# Redesigning a nanobody against a Chloroflexota sigma-70 region 4 protein

The target is an RNA polymerase sigma factor 70 region 4 type 2 domain-containing protein from Chloroflexota.

Target sequence: MVERVRDYFILIGHAWICPDCRQRLLAEPETIIVGHKLSDEERACILVLTDESFGTMMTLATATGITVEDVHMAVDHPRSRLRHLGVYRRR

Starting nanobody, numbered sequentially along the chain: QWQLVESGGGLVQAGGSLRLSCTASGFTFSIYMMGWYRQTAGNEREWVAFINPLGGTVYADSVKGRFTISRDNAKNTVYLQMNSLKPEDTAVYYCAAINLGRLFRSWGQGTPVTVSS

Predicted structure:
Amino acid sequence: MVERVRDYFILIGHAWICPDCRQRLLAEPETIIVGHKLSDEERACILVLTDESFGTMMTLATATGITVEDVHMAVDHPRSRLRHLGVYRRR
Amino acid sequence: QWQLVESGGGLVQAGGSLRLSCTASGFTFSIYMMGWYRQTAGNEREWVAFINPLGGTVYADSVKGRFTISRDNAKNTVYLQMNSLKPEDTAVYYCAAINLGRLFRSWGQGTPVTVSS
Repeated sequence: MVERVRDYFILIGHAWICPDCRQRLLAEPETIIVGHKLSDEERACILVLTDESFGTMMTLATATGITVEDVHMAVDHPRSRLRHLGVYRRR
Repeated sequence: QWQLVESGGGLVQAGGSLRLSCTASGFTFSIYMMGWYRQTAGNEREWVAFINPLGGTVYADSVKGRFTISRDNAKNTVYLQMNSLKPEDTAVYYCAAINLGRLFRSWGQGTPVTVSS
């Protein structure tokens, strides 16, 4: 049985790769995390990230409660690399 | 091997304050996210407050502005300062060390808090 990589990892991986999405995440985290399937703990962790959290992969791993190996996996994952985070439709 | 011991609970009148402490041993405290949860009879544990290893904090809406989580990595201790307590804050409070990579939590035994009206 194949387990899907959690949206938490995808969000972290893309925010590491993409400076624009990182800045949006840090400035307006609520708008970015809409549409991601996150637990309360995962959501809480994202809401407290800062510029310092993204200083190194080790710091990011520490700030997000995962291993540095998890950060590498998240960064390399196709879902992280192919899509920008959180876009609302206005209608 | 991993041990979390809560203390500081008790009986207090509405509007009062309590400070909960949780001392950790058997693991590297400084690299883990820590949290406080609470549970009333017949209900699931609910999240109250988080603190990441870098000192970032976040609170449940029901306690924002009244509760403050903090940590002292030198003492392997996390705190919950509870002010302006209400009867609905009555619960058993649990400390947790949280692993988000594996989605598990290590729990203490809990410390009961009763807020009388």

Every structure and outcome here comes from computing and comparing predictions, not from measurement.

## Step 1: Positions 33, 54 and 56

The binder changes M to D at position 33 in CDR1, and L to Y at 54 and G to I at 56 in CDR2. M33 rests on target C45, L54 on target A63, and G56 grazes target V48.

The predicted interaction is greatly weakened, and the starting design remains the current lead. No reliable pose emerges. Burying a charge at 33 may be costly, but any of the substitutions could be responsible.

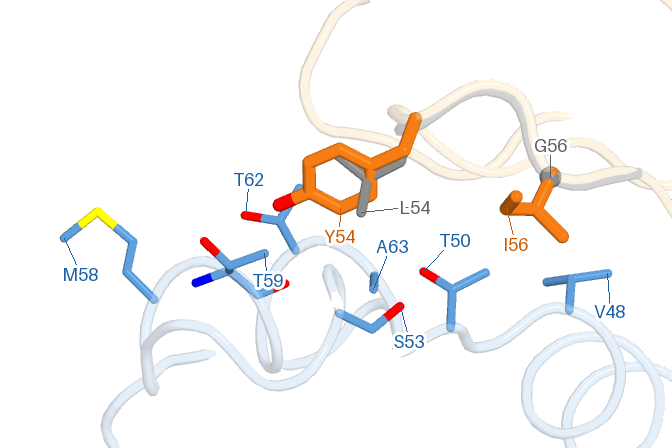
L to Y at 54 and G to I at 56 near target V48 and A63, with old side chains gray, new ones orange and target residues blue. Only one of the repeated predictions is pictured each time, with dashes for its possible hydrogen bonds; the text goes by what most predictions agree on, which may be fewer bonds.

## Step 2: Position 58

The substitution is V to F at position 58 in CDR2, where valine lies against A44 and V48 on a target helix.

The binder's modelled hold is weaker, so valine stays. The variant cannot be placed with confidence; perhaps the ring is too bulky to sit against the helix.

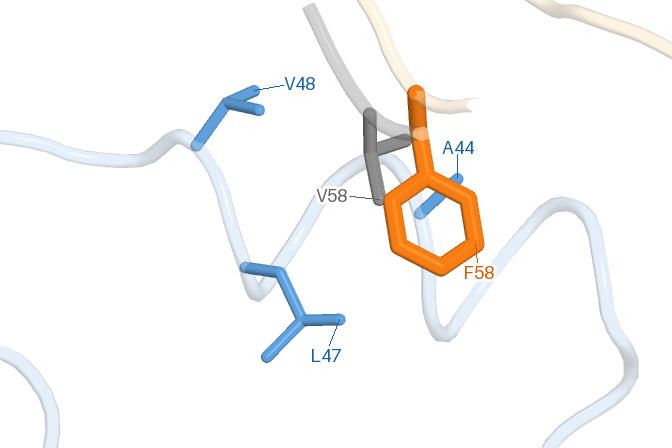
V to F at 58 beside target A44, L47 and V48.

## Step 3: Positions 33, 52 and 58

This step combines M to N at position 33, N to T at 52 and V to S at 58. M33 contacts target C45, N52 brushes target V48 and A63, and V58 meets target A44 and V48.

Against the current lead, the predicted outcome is a loss. There is no dependable pose to inspect, though exchanging two hydrophobic side chains for smaller polar ones plausibly sacrifices packing.

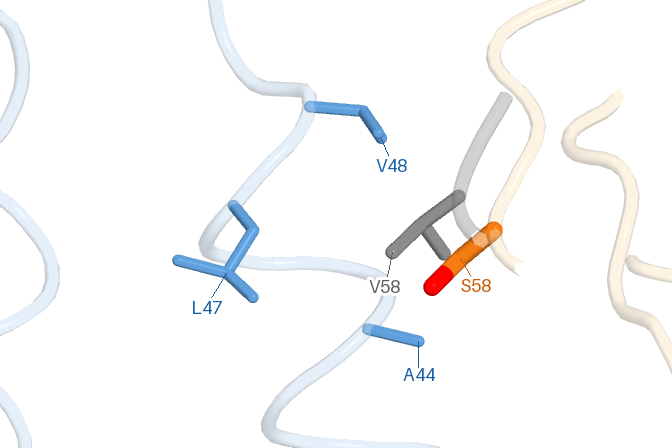
V to S at 58 beside target A44, L47 and V48.

## Step 4: Positions 100 and 101

CDR3 changes L to Y at position 100 and G to S at 101. Both old residues hydrogen-bond through their backbones to target R6 and G65, and the leucine nestles among target Y8, E41, C45 and G65.

Computed affinity worsens, and the pair is dropped. Y100 keeps those contacts and adds target E42. S101 bonds to target D70 but loses the backbone bond to target G65, which may be worth more than the additions.

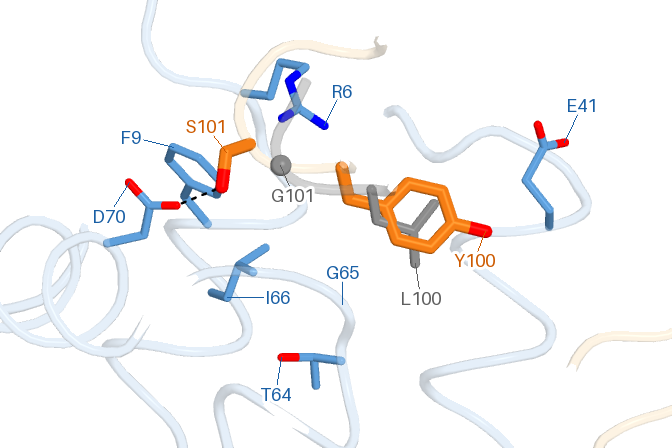
L to Y at 100 and G to S at 101 near target R6, G65 and D70.

## Step 5: Positions 53 and 58

CDR2 changes P to S at position 53 and V to N at 58. The proline leans on target T62, the valine on target A44 and V48.

The variant gains predicted affinity and becomes the current lead. Binder S53 hydrogen-bonds to the side chain and backbone of target T62. N58 keeps valine's packing and bonds to the backbone of target A44, while binder F50 trades target E41 for C45 and V48. Adding hydrogen bonds without giving up packing probably helps, though neither substitution is tested alone.

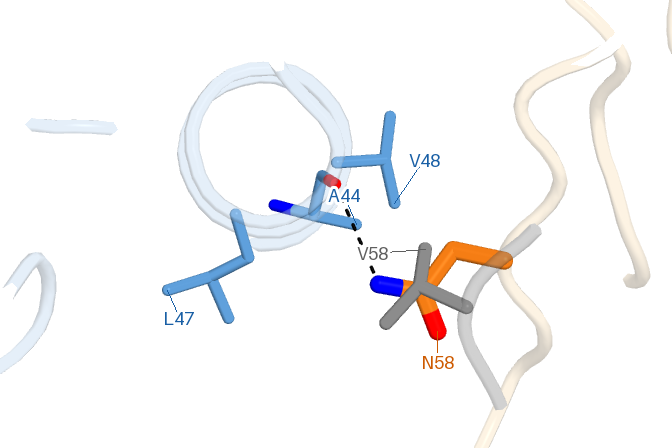
V to N at 58 beside target A44, L47 and V48.

## Step 6: Position 54

The substitution is L to E at position 54. The leucine now lies across target E52, S53, T59 and A63.

The modelled interaction is weakened, so leucine stays. E54 hydrogen-bonds to target S53 but packs only against target A63. The new bond likely fails to repay the lost packing and the cost of bringing a negative charge near target E52.

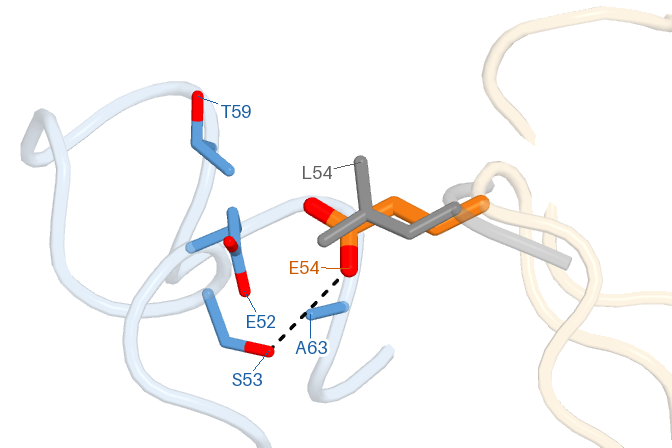
L to E at 54 among target E52, S53, T59 and A63.

## Step 7: Positions 52 and 54

Here N to F at position 52 accompanies L to Y at 54. N52 touches target A63 and bonds to its backbone, while L54 covers target E52, S53, T59 and A63.

The binder's predicted hold is far weaker, and no trustworthy pose results. Phenylalanine's side chain cannot supply asparagine's hydrogen bond, and two rings may crowd CDR2 against the target.

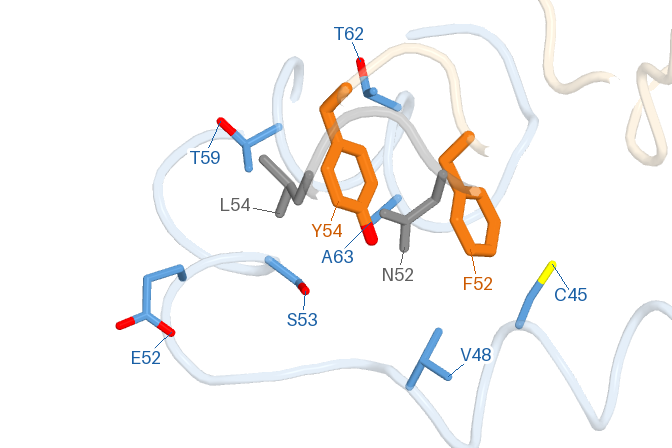
N to F at 52 and L to Y at 54 near target V48, T59 and A63.

## Step 8: Positions 53, 54 and 100

The substitutions are S to P at position 53, L to E at 54 and L to I at 100. Binder S53 bonds to target T62, and L54 covers the patch around target T59. L100 contacts target Y8 and E41, with backbone bonds to target R6 and G65.

Relative to the current lead, the computed outcome is a large loss. P53 and E54 only skim the target, and binder N52 lets go of target A63. I100 touches target Y8 and C45 but lacks the bond to target G65. A loosened CDR2 is a plausible cause.

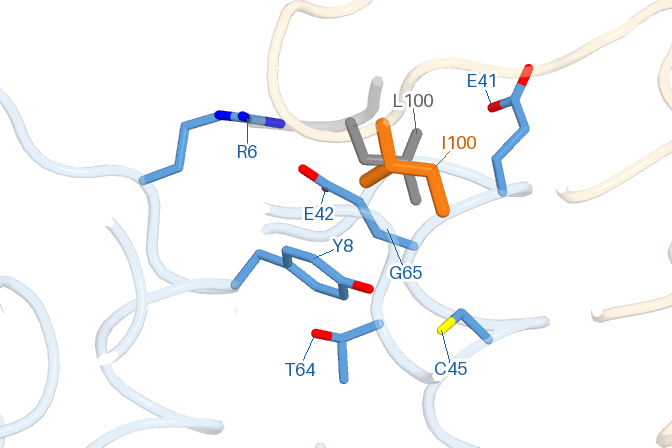
L to I at 100 near target Y8, E41 and C45.

## Step 9: Positions 57, 98 and 100

This step makes T to Y at position 57, I to N at 98 and L to I at 100. T57 grazes target V48, and I98 grazes target E41 and G65. L100 sits on target Y8 and E41, its backbone bonded to target R6 and G65.

Predicted affinity improves, and all three substitutions enter the current lead. N98 settles against target G65 and bonds to the backbone of target I66, while framework W47 reaches target D40. Y57 remains peripheral, I100 keeps the packing without the backbone bonds, and binder S53 retains only its bond to the side chain of target T62. Asparagine suits an exposed loop backbone, but its share of the gain is not isolated.

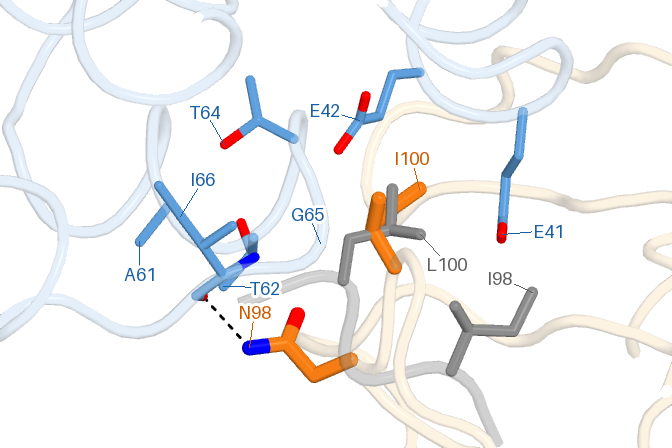
L to I at 100 and I to N at 98 near target E41, G65 and I66.

## Step 10: Positions 58 and 100

The binder changes N to S at position 58 and I to F at 100. N58 bonds to target A44 and touches target V48; I100 meets target Y8 and E41.

The variant roughly keeps its predicted affinity, and the current lead stands. S58 hardly reaches target A44, whereas F100 adds packing against target C45 and G65 and restores both backbone bonds. Binder R102 also forms a salt bridge with target E3. Gains in CDR3 may offset losses in CDR2.

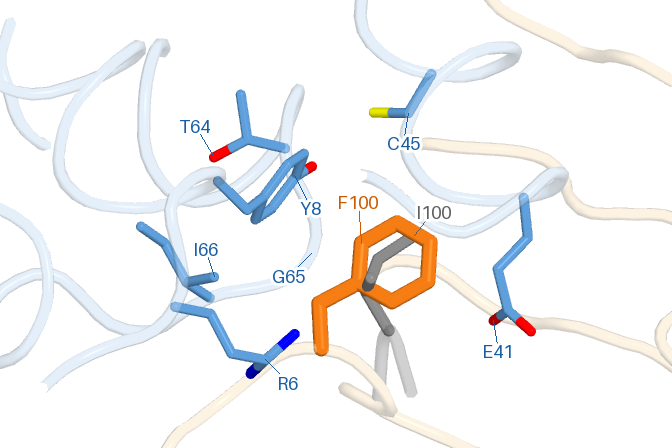
I to F at 100 near target Y8, C45 and G65.

## Step 11: Positions 31, 33 and 100

The substitutions are I to N at position 31, M to L at 33 and I to Q at 100. I31 brushes target T62, M33 now lies on target T64 and G65, and I100 on target Y8 and E41.

The computed interaction is weakened. N31 and L33 reproduce the old contacts, but Q100 leaves its partners and merely grazes target T67. This suggests that position 100 needs a hydrophobic side chain, although the CDR1 changes may contribute.

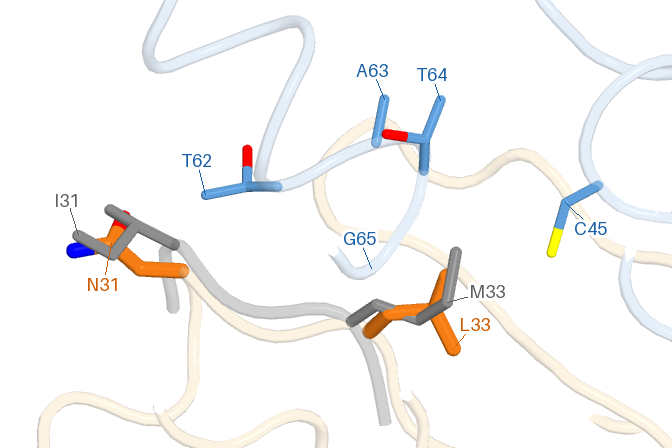
M to L at 33 and I to N at 31 near target T62, T64 and G65.

## Step 12: Positions 52 and 100

This step pairs N to L at position 52 with I to W at 100. N52 rests against target A63, and I100 against target Y8 and E41.

The binder's expected hold is far weaker, with no reliable pose. Tryptophan may be too large for its site, or position 52 may need a polar amide near the target's backbone.

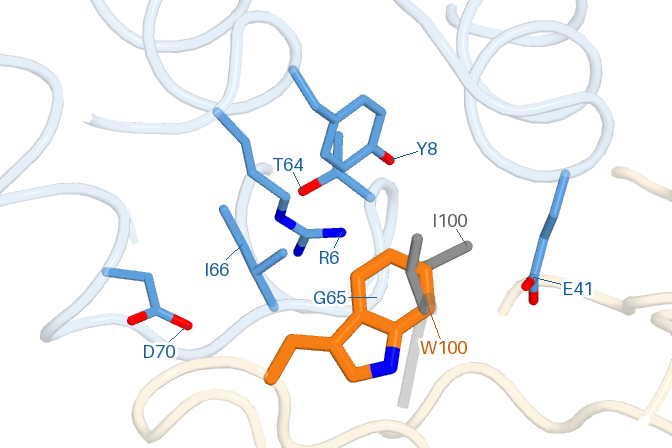
I to W at 100, overlaid on the earlier pose near target Y8, E41 and G65.

## Step 13: Positions 54 and 100

The binder changes L to K at position 54 and I to Y at 100. L54 contacts target S53, T59 and A63; I100 contacts target Y8 and E41.

Compared with the current lead, the predicted outcome is a large loss. K54 retains only target A63. Y100 keeps its packing and adds hydrogen bonds, including one to target E41, so extra bonds do not guarantee a gain. Lost packing at 54 is a reasonable suspect, though tyrosine also features in step 4's loss.

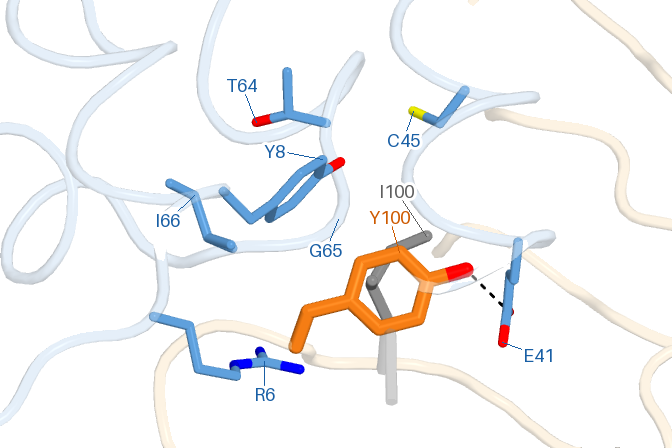
I to Y at 100 near target R6, Y8 and E41.

## Step 14: Positions 33, 98 and 100

The substitutions are M to G at position 33, N to D at 98 and I to E at 100. M33 covers target T64 and G65, N98 bonds to target I66, and I100 meets target Y8 and E41.

Modelled affinity worsens sharply, and the binder's placement is uncertain. Glycine removes a packing side chain, aspartate lacks asparagine's side-chain hydrogen-bond donor, and both new acids may repel target E41.

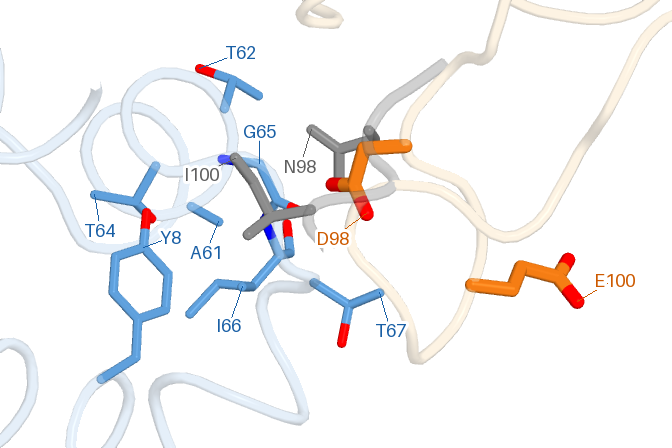
I to E at 100 and N to D at 98, overlaid on the earlier pose near target Y8, G65 and I66.

## Step 15: Position 100

The only substitution is I to K at position 100, where isoleucine lies against target Y8 and E41.

The variant loses a great deal of predicted affinity. One might expect a salt bridge with target E41, but K100 only brushes target T67. The site appears to value nonpolar packing over a complementary charge.

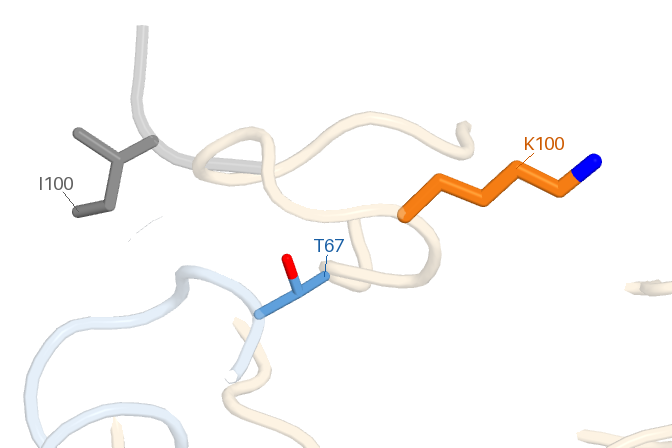
I to K at 100 near target T67, with the old binder overlaid on the new pose.

## Step 16: Position 54

L to E at position 54 is now made in the current lead from step 9, whose leucine touches target S53, T59 and A63.

The predicted interaction is weakened. E54 again bonds to target S53 but loses its packing, and a new salt bridge from binder R102 to target D70 does not rescue it. The same result in two backgrounds supports a preference for leucine's nonpolar surface.

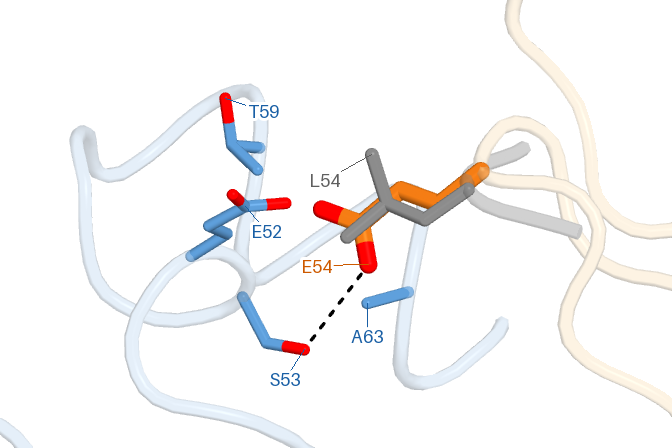
L to E at 54 beside target E52, S53, T59 and A63.

## Step 17: Positions 53, 100 and 104

This step makes S to E at position 53, I to F at 100 and F to P at 104. Binder S53 bonds to target T62, I100 meets target Y8 and E41, and F104 has no lasting contact.

The binder's computed hold is essentially unchanged, so the current lead stays. E53 loses the hydrogen bond, while F100 makes the broader contacts seen in step 10 and binder R102 pairs with target D70. Again, opposing effects may cancel.

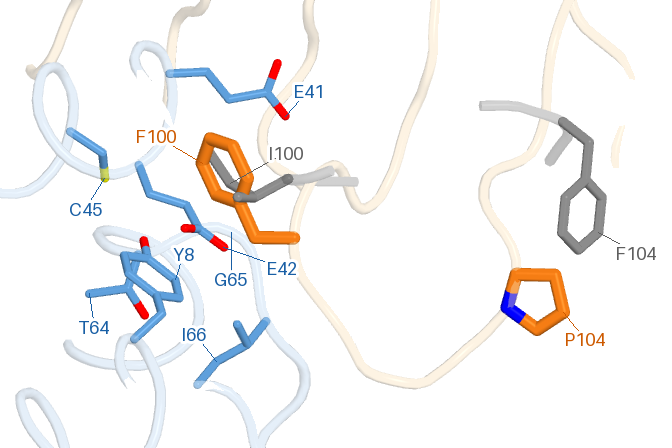
I to F at 100 and F to P at 104, with target Y8, E41 and C45.

## Step 18: Position 104

The substitution is F to S at position 104 in CDR3, where phenylalanine makes no persistent contact with the target.

The predicted outcome is a gain, and this variant becomes the current lead. S104 has no steady contact either, but binder N99 now bonds to target E41 and I100 reaches target C45. Direct contacts at 104 do not explain the result; removing the ring may let CDR3 settle differently.

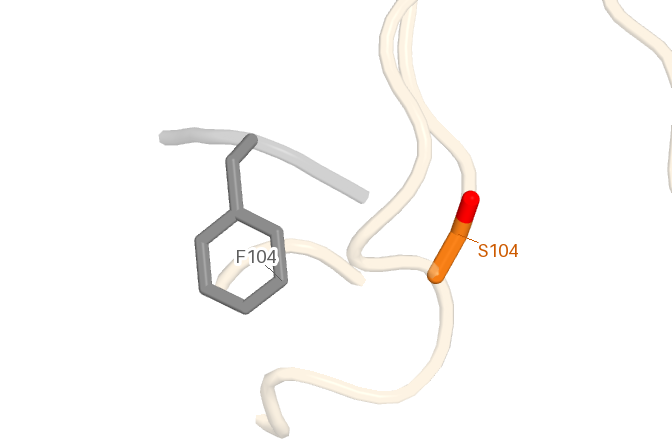
F to S at 104, with the old binder overlaid on the new pose and no target residue close enough to draw.

## Step 19: Positions 53, 57 and 98

Three residues return to their starting identities: S to P at position 53, Y to T at 57 and N to I at 98. Binder S53 bonds to target T62, Y57 grazes target V48, and N98 rests on target G65.

Predicted affinity worsens greatly, and the reversions are discarded. P53 touches target T62 without the bond, T57 stays peripheral, and I98 shifts to target E41. Framework Y37 and W47 lose packing against target E41 and D40 respectively. The replaced residues appear valuable as a group, though their shares are unknown.

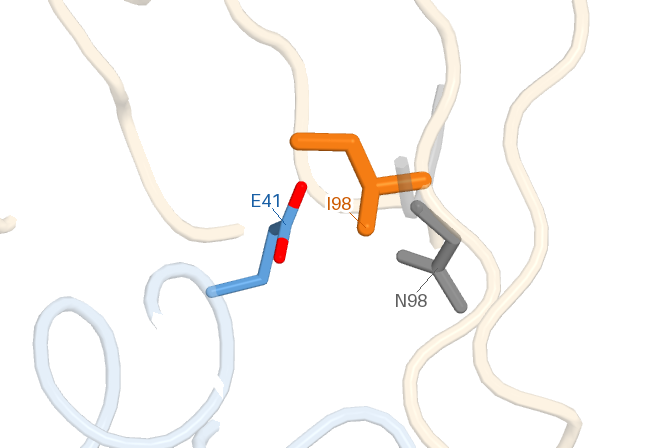
N to I at 98 near target E41, with the old binder overlaid on the new pose.

## What this target wants from a binder

The best design comes from step 18 and is predicted to bind far better than the start. It carries P to S at 53, T to Y at 57, V to N at 58, I to N at 98, L to I at 100 and F to S at 104.

Final sequence: QWQLVESGGGLVQAGGSLRLSCTASGFTFSIYMMGWYRQTAGNEREWVAFINSLGGYNYADSVKGRFTISRDNAKNTVYLQMNSLKPEDTAVYYCAANNIGRLSRSWGQGTPVTVSS

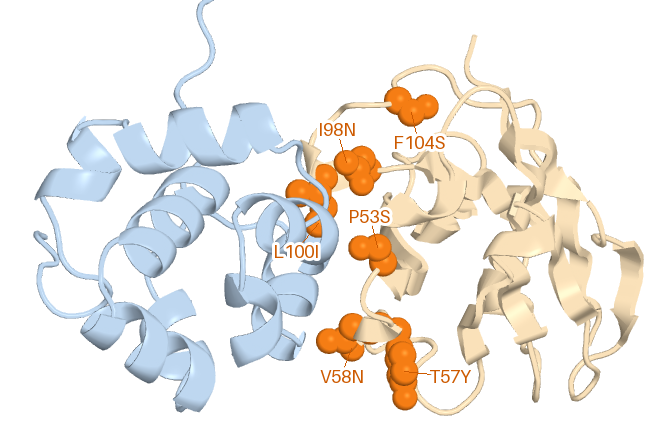
The final complex, with the target pale blue, the binder pale orange and side chains that differ from the start as orange spheres.

In CDR2, the predictions favor leucine at 54, against target S53, T59 and A63, surrounded by compact hydrogen-bonding residues. Binder N52 and N58 reach the backbones of target A63 and A44, and binder S53 bonds to target T62. Binder Y37, W47 and F50 line the target helix from D40 to V48, though they are never varied, and M33 covers target T64 and G65.

In CDR3, they favor a hydrophobic residue at 100 against target Y8, E41 and C45. Isoleucine serves, and phenylalanine is tolerated in combination. They also favor N98 beside target G65, G101 bonding to that residue's backbone, and serine over phenylalanine at 104, outside the direct interface.

The clearest things to avoid, each predicted to weaken binding on its own, are glutamate at 54, phenylalanine at 58 and lysine at 100. Combined substitutions argue more tentatively against bulky nonpolar residues at 52, tyrosine or lysine at 54, replacing M33, and glutamine, glutamate, tyrosine or tryptophan at 100.